# Reshaping a nanobody's interface with a hemerythrin domain

The target is a hemerythrin domain-containing protein from Bacillaceae, or possibly one domain of it, and the binder is a nanobody. All structures and binding effects described here are computed, and none has been measured.

Target sequence: MRDSLKYFWEKDGNQHFRDEEEILLPVYAKYQSSEQPEIAEMLLEHVTIRSYVQQIITSDENSVSLMNRLGQLLDSHIRKEERIIFPMIEDELPEKELQKLKPYLHVDEIPPQK

Starting nanobody: QVQLQESGGGLVQPGGSLRLSCAASGLTSGILIMSWYRQAPGKERELVATTALRGDVSQYADSVKGRFTISRDNAKNTVSLQMNSLKPEDTAVYYCNLAQYLRRGTENYWGQGTQVTVSS

Predicted complex (target, then binder):
């Protein structure tokens, strides 16, 4: 379980956060204030998720409780990005910027079976 | 140059209170997220509380919700952690962290740590 989380995080998860923090948000900040509550909450969640991942990866104990909290937080975080953050950013950027940022404005995961 | 100065640690009996403080200097523009972490002997460092320095968004670890409160004094660029109803399991070195976004990538700065000991 820790090895699967480590693999996911190193391959995809951490890079997704870095792309948002270092590519997507700086471009958005050229056109709108990035001190909006939704952006602050997103970045707080990045801090929290990174901390939970590190705690799980480096712990010698299996923490079912912490794994469940991480799973719930990741799910709600991805939903916030898809439903609030990415639309908010897309609404404010010129088409030229949107073309360049298109790979970063989508969570490239298989949709959940709901 | 960003520097973090922590204070307020000490020895306290169970049920007691302490207030930790972290003063930041050398701050520049960007989004600033300040956090308290703790590390007990033999355990991994864990996130305790986090807040946006110029916002009203805060989050807490489940183990401290209702007992700890993070607060800000933006005039002094200081973040405090009020710790009430302290328990022996809160014994740890507490560290202040600053994550700075939208400047030159994501940068993280750490304070030196302050010891909190909860013992009879």
């Amino acid at each position: 379980m820790r090895d699967s989380l480590k693999y996911f995080w190193e391959k995809d998860g951490n890079q997704h956060f870095r792309d948002e923090e270092e590519i997507l948000l700086p471009v958005y900040a050229k056109y709108q204030s990035s001190e909006q509550p939704e952006i602050a909450e997103m970045l707080l969640e990045h801090v929290t998720i990174r901390s939970y991942v590190q705690q799980i990866i480096t712990s010698d104990e299996n923490s079912v409780s912490l794994m469940n909290r991480l799973g719930q937080l990741l799910d709600s975080h991805i939903r916030k990005e898809e439903r609030i953050i990415f639309p908010m950013i897309e609404d404010e950027l010129p088409e030229k910027e949107l073309q360049k940022l298109k790979p970063y404005l989508h969570v490239d995961e298989i949709p959940p079976q709901k | 140059q960003v520097q973090l100065q922590e204070s307020g640690g000490g020895l306290v009996q169970p049920g007691g209170s302490l207030r930790l403080s972290c003063a930041a200097s050398g701050l520049t523009s960007g989004i600033l997220i300040m956090s308290w972490y703790r590390q007990a002997p033999g355990k991994e460092r864990e996130l305790v509380a986090t807040t946006a320095l110029r916002g009203d968004v805060s989050q807490y670890a489940d183990s401290v919700k209702g007992r700890f409160t993070i607060s800000r004094d933006n005039a002094k660029n200081t973040v405090s952690l009020q710790m009430n109803s302290l328990k022996p399991e809160d014994t740890a070195v507490y560290y202040c962290n600053l994550a700075q976004y939208l400047r030159r990538g994501t940068e993280n700065y750490w304070g030196q740590g302050t010891q909190v000991t909860v013992s009879s």

Residues are numbered sequentially along each chain, without an antibody numbering scheme.

The starting design sits against a mostly helical surface. Its binding loops, CDR1 to CDR3, gather Ile31, Ile33, Thr50, Val57 and Tyr101 around the target's nonpolar Ala40, Leu43, Leu44 and Val47. The binder's Gln59 and Thr106 hydrogen-bond to target Thr48 and Glu21, respectively. The framework also takes part, with Leu47 against target Thr48 and Ser51, and Asp62 in a salt bridge with target Arg69.

Each design makes replacements in the current lead, the best nanobody so far.

## Design 1: Thr50Val and Gln59His

In CDR2, Thr50 rests against target Leu44, and Gln59 hydrogen-bonds to target Thr48. By the model, the design is about as likely to bind as the start, which remains the current lead. Val50 still meets that leucine, while His59 touches target Thr48 and hydrogen-bonds to target Tyr52. Valine is close to threonine in size, and the new hydrogen bond may offset the old.

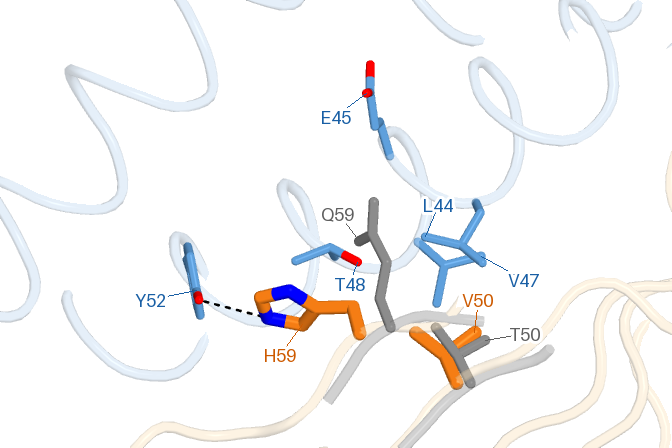
Thr50Val and Gln59His, with old side chains gray and new ones orange, near target Leu44, Thr48 and Tyr52 in blue. These views use one predicted model apiece and draw its polar contacts as dashes; the text goes by what most predictions agree on, which may be fewer bonds.

## Design 2: Thr50Tyr and Gln59Thr

These replacements alter the same contacts with target Leu44 and Thr48. The model finds the design far less likely to bind, and it is set aside. No reliable pose emerges, so contacts cannot explain the result. Tyrosine may be too bulky, or threonine too short to replace glutamine's hydrogen bond.

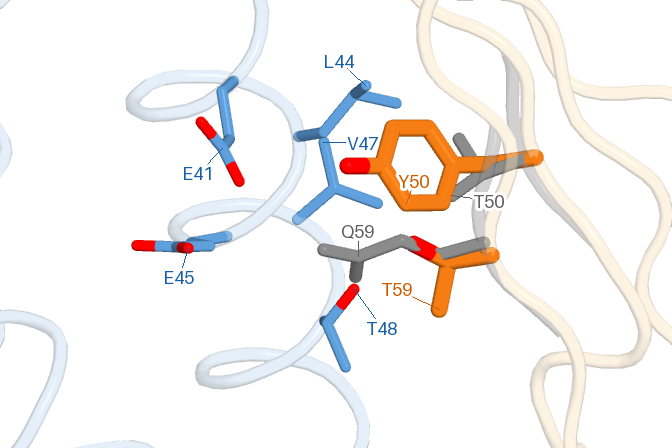
Thr50Tyr and Gln59Thr, overlaid on the earlier pose near target Leu44, Val47 and Thr48.

## Design 3: Thr50Val and Thr51His

The binder's Thr50 lies against target Leu44, which neighboring Thr51 only grazes. Binding is predicted to be less likely, so the current lead stands. Both new residues keep those contacts, but binder Val57 loses target Glu41. Since Val50 is tolerated in design 1, His51 is the likelier cause, though it is not tested alone.

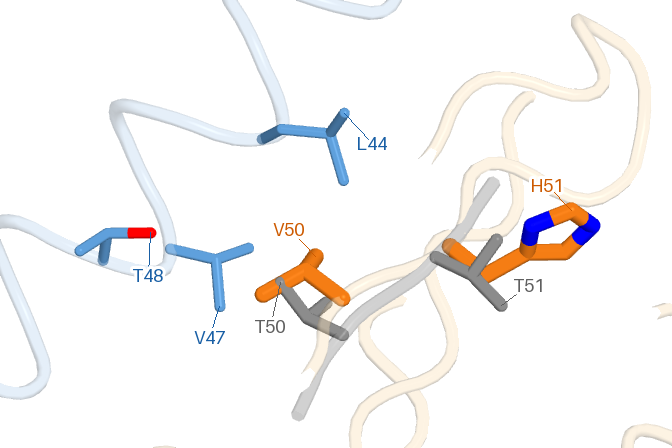
Thr50Val and Thr51His beside target Leu44, Val47 and Thr48.

## Design 4: Gly55Val

Gly55, in CDR2, has no side chain and no stable contact with the target. This design is more likely to bind, by the model, and becomes the current lead. Val55 settles against target Glu35, Pro37 and Ala40, while the binder's Arg54 and Val57 gain contact with Glu35 and Pro37, respectively. A compact nonpolar group probably fills unused space where a target loop enters a helix.

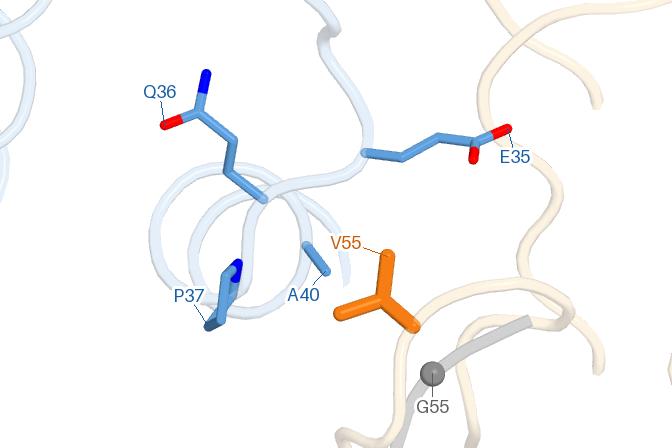
Gly55Val with target Glu35, Gln36, Pro37 and Ala40.

## Design 5: Tyr101Arg

In CDR3, Tyr101 lies against target Glu21 and Leu43. The replacement makes binding far less likely in the model and is dropped. The nanobody cannot be placed with confidence. Although arginine could in principle pair with the glutamate, it may be a poor substitute for a flat ring beside the leucine.

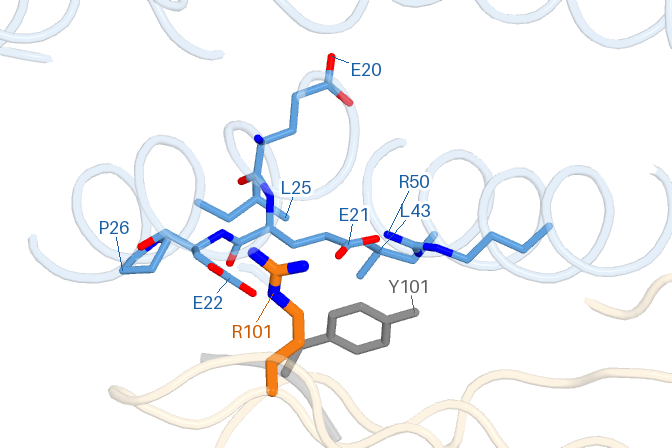
Tyr101Arg, overlaid on the earlier pose near target Glu21, Glu22 and Leu43.

## Design 6: Arg54Leu and Tyr101Glu

The binder's Arg54 touches target Glu35, and its Tyr101 spans target Glu21 and Leu43. Predicted to be much less likely to bind, this design leaves the current lead in place. Leu54 retains its neighbor, but Glu101 loses target Leu43 and brings a negative charge close to target Glu21. Repulsion is a plausible cause, although Arg54Leu may contribute.

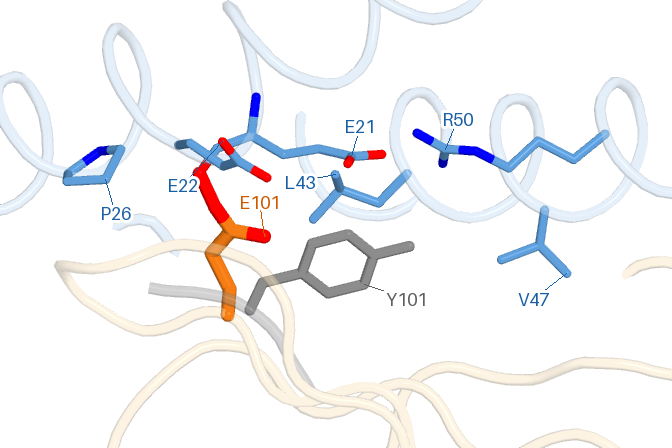
Tyr101Glu near target Glu21, Glu22 and Leu43.

## Design 7: Ile31Leu and Thr106Ile

Ile31 in CDR1 contacts target Ser34 and Leu43. Thr106 in CDR3 hydrogen-bonds to target Glu21 and has a backbone hydrogen bond with target Glu22. The model rates this design more likely to bind, and both replacements join the current lead.

Leu31 meets target Glu35, Ala40 and Leu43, Ile106 rests on target Glu21, and binder Arg103 gains target Pro26. A better fit may outweigh the lost hydrogen bonds, but neither replacement can be credited alone.

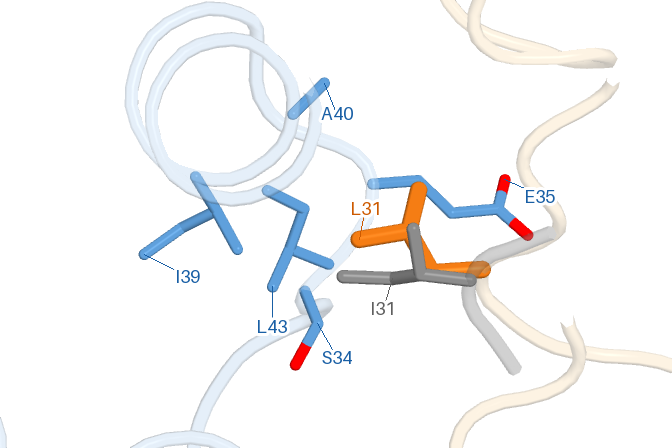
Ile31Leu among target Ser34, Glu35, Ala40 and Leu43.

## Design 8: Thr51Lys and Arg54Lys

The binder's Thr51 brushes target Leu44, while its Arg54 now forms a salt bridge with target Glu35. Modelled binding becomes far less likely, and neither replacement is kept. Lys51 still brushes the leucine and Lys54 preserves the salt bridge, so the contacts offer no explanation. Design 3 also changes Thr51, which may help shape CDR2.

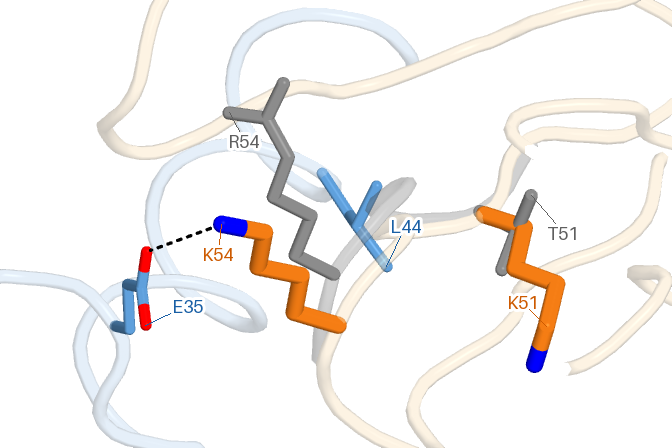
Thr51Lys and Arg54Lys with target Glu35 and Leu44.

## Design 9: Arg54Ser

Here the binder's Arg54, the salt-bridge partner of target Glu35, changes alone. The result is less likely to bind, by the model, and is not retained. Ser54 touches the glutamate but cannot pair with its charge, and binder Arg103 loses target Pro26. The salt bridge probably helps, although keeping it does not rescue design 8.

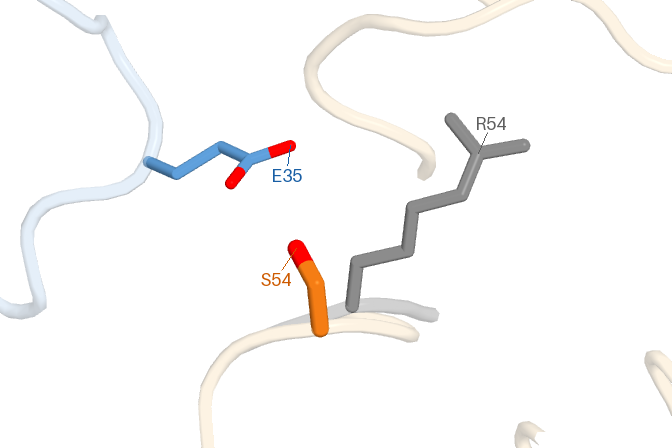
Arg54Ser beside target Glu35.

## Design 10: Leu32Ile and Ala99Leu

Neither Leu32 in CDR1 nor Ala99 in CDR3 touches the target consistently. The prediction is that this design is more likely to bind, and it becomes the current lead. Ile32 still lacks a stable contact, and Leu99 just reaches target Val47. Elsewhere, binder Arg103 gains a hydrogen bond to the backbone of target Ala29 and leans on target Lys30. The pair may act indirectly, by adjusting how the loops sit.

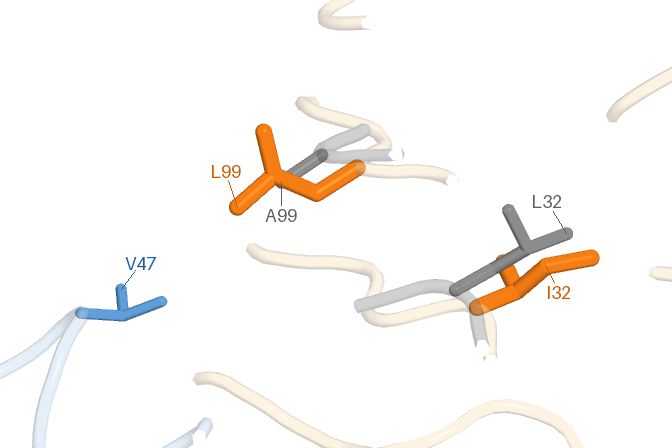
Leu32Ile and Ala99Leu with target Val47.

## Design 11: Thr51Glu and Tyr101Phe

The binder's Thr51 grazes target Leu44, and its Tyr101 contacts target Glu21 and Leu43. By the model, binding is far less likely, so both replacements are discarded. The nanobody adopts a different pose, with Phe101 against target Met67 and Gly71, and Glu51 just touching target Val64. Losing tyrosine's hydroxyl, adding a charge at position 51, or both could unsettle the original arrangement.

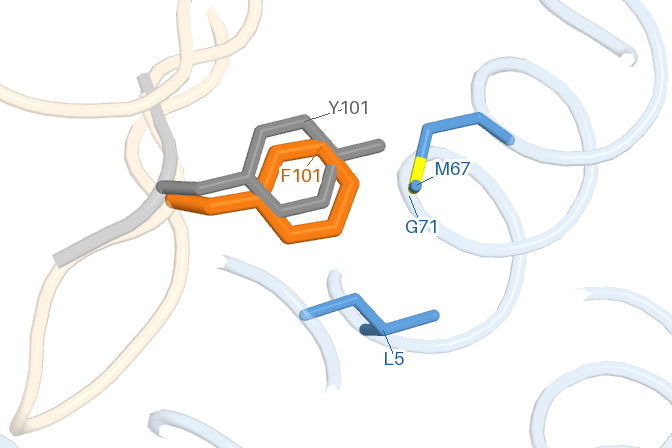
Tyr101Phe near target Leu5, Met67 and Gly71, with the earlier binder overlaid on the new pose.

## Design 12: Gly30Arg and Arg103Gly

Gly30 in CDR1 scarcely reaches target Glu35, while Arg103 in CDR3 engages target Ala29 and Lys30. The predicted likelihood of binding is essentially unchanged, and the current lead stays. Arg30 forms a salt bridge with target Glu35 as binder Arg54 loses its own. Gly103 only skims target Glu21, Glu22 and Pro26. Gains and losses may cancel, or these contacts may matter little.

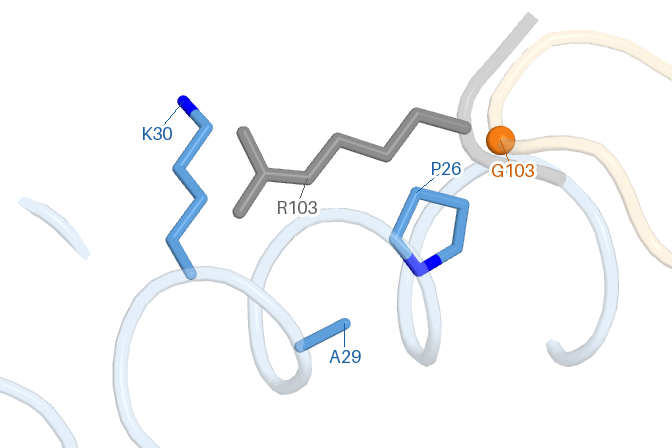
Arg103Gly near target Pro26, Ala29 and Lys30.

## Design 13: Thr50Tyr and Arg103Met

The binder's Thr50 sits on target Leu44, and its Arg103 meets target Ala29 and Lys30. The model judges this pair much less likely to bind, and it goes no further. Tyr50 keeps the leucine and hydrogen-bonds to target Thr48. Met103 touches target Pro26 and Lys30 but loses the hydrogen bond to Ala29.

Framework contacts with target Gln55 and Thr58 also disappear. As in design 2, tyrosine may be too large for position 50, though neither design isolates it.

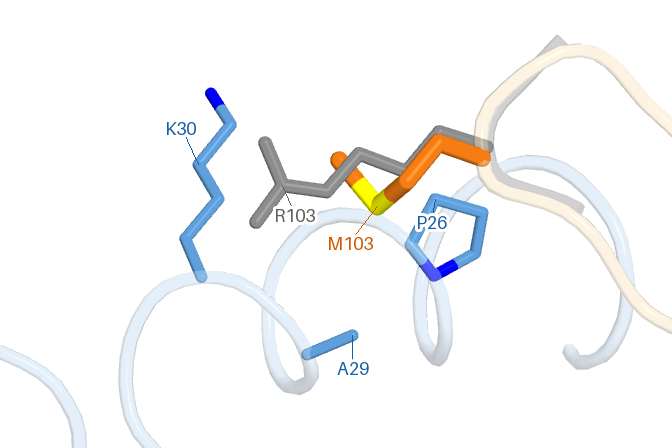
Arg103Met beside target Pro26, Ala29 and Lys30.

## Design 14: Leu31Lys and Tyr101Glu

The binder's Leu31 and Tyr101 share target Leu43 and also touch target Glu35 and Glu21, respectively. With these replacements, predicted binding is far less likely, and the current lead holds. Lys31 lies against target Ile39, Glu101 hardly reaches target Leu25, and binder Arg54 loses its salt bridge. Neither new residue covers target Leu43, suggesting that charged groups suit this nonpolar spot poorly.

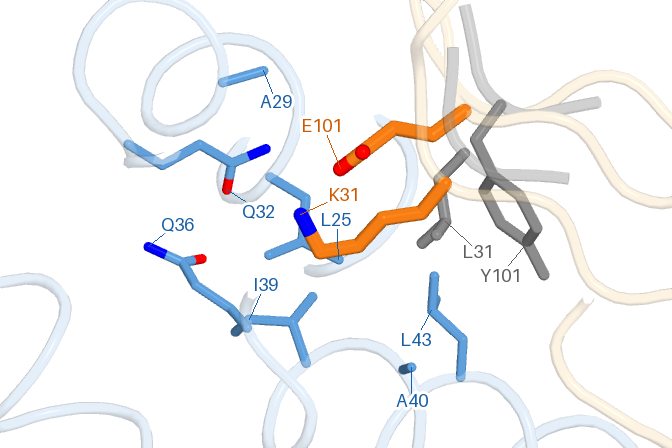
Leu31Lys and Tyr101Glu with target Leu25, Ile39 and Leu43.

## Design 15: Val57Phe

Val57 in CDR2 nestles among target Pro37, Ala40, Glu41 and Leu44. This single replacement leaves the nanobody far less likely to bind, by the model, and is rejected. Phe57 retains only target Glu41, and the binder's Leu31 and Arg54 no longer rest against target Glu35. The ring is probably too large for the space that valine fills.

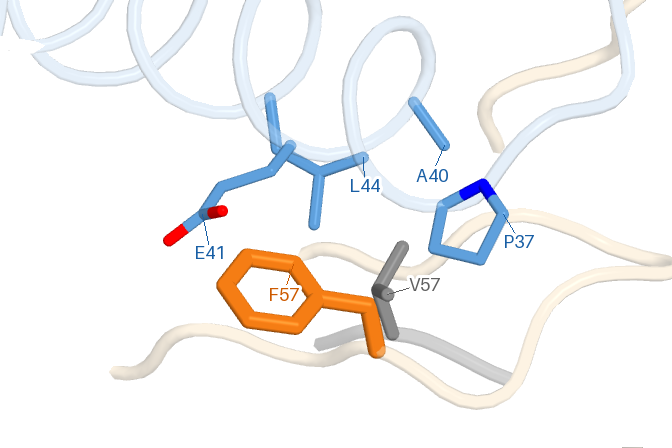
Val57Phe among target Pro37, Ala40, Glu41 and Leu44.

## Design 16: Gly30Phe and Arg103Asp

The binder's Gly30 lightly touches target Glu35, and its Arg103 contacts target Ala29 and Lys30. The design comes out less likely to bind in the model and is not carried forward. Phe30 only brushes target Ser33 and Ser34, Asp103 grazes target Pro26, and binder Arg54 loses its salt bridge. Unlike in design 12, no new salt bridge compensates, which may explain the difference.

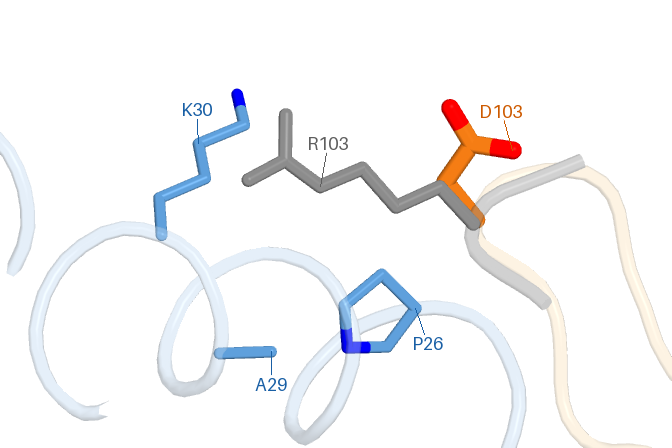
Arg103Asp near target Pro26, Ala29 and Lys30.

## Design 17: Ser35Pro

Ser35 in CDR1 makes a marginal contact with target Val47. The model finds binding about equally likely, so the current lead is retained. Pro35 meets that valine more fully, while binder Leu47 trades its backbone hydrogen bond with target Ser51 for simple contact, and binder Glu46 loses target Gln55. These shifts may balance out.

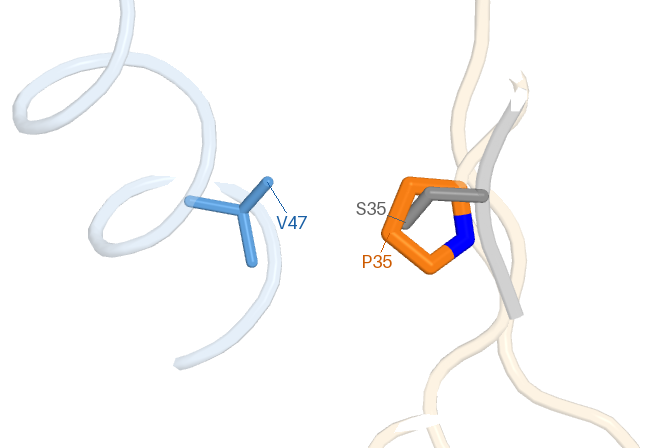
Ser35Pro beside target Val47.

## The final design and what the target wants

Design 10 is the best overall, carrying Ile31Leu, Leu32Ile, Gly55Val, Ala99Leu and Thr106Ile. By the model, it is far more likely to bind than the start, and its interface is predicted with confidence.

Final nanobody: QVQLQESGGGLVQPGGSLRLSCAASGLTSGLIIMSWYRQAPGKERELVATTALRVDVSQYADSVKGRFTISRDNAKNTVSLQMNSLKPEDTAVYYCNLLQYLRRGIENYWGQGTQVTVSS

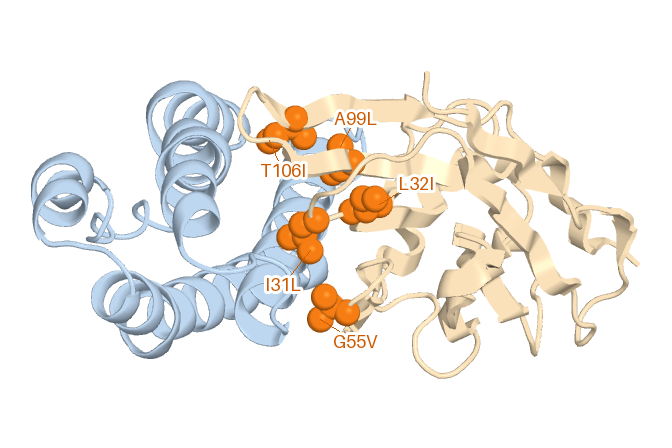
The whole final complex, with the target pale blue, the binder pale orange and side chains that differ from the start as orange spheres.

The predictions favor modestly sized, mostly nonpolar side chains along the target helix from Pro37 to Leu44, supplied by the binder's Leu31, Ile33, Thr50, Val55 and Val57. Of these, Val55 is the only gain shown in isolation. In CDR3, they favor tyrosine at position 101, against target Glu21 and Leu43. Leu31 with Ile106, and Ile32 with Leu99, are supported as pairs.

Around this center, the favored design keeps polar partners: binder Arg54 with target Glu35, Gln59 with target Thr48, and Asp62 with target Arg69. The binder's Arg103 reaches the backbone of target Ala29 but appears dispensable in at least one combination.

On the binder, the predictions argue against a bulky ring at position 57 and probably at 50, against charge at 101, and against shortening Arg54 to serine. They also favor leaving Thr51 alone: it hardly touches the target, yet every design that replaces it, always alongside another change, is predicted to be less likely to bind.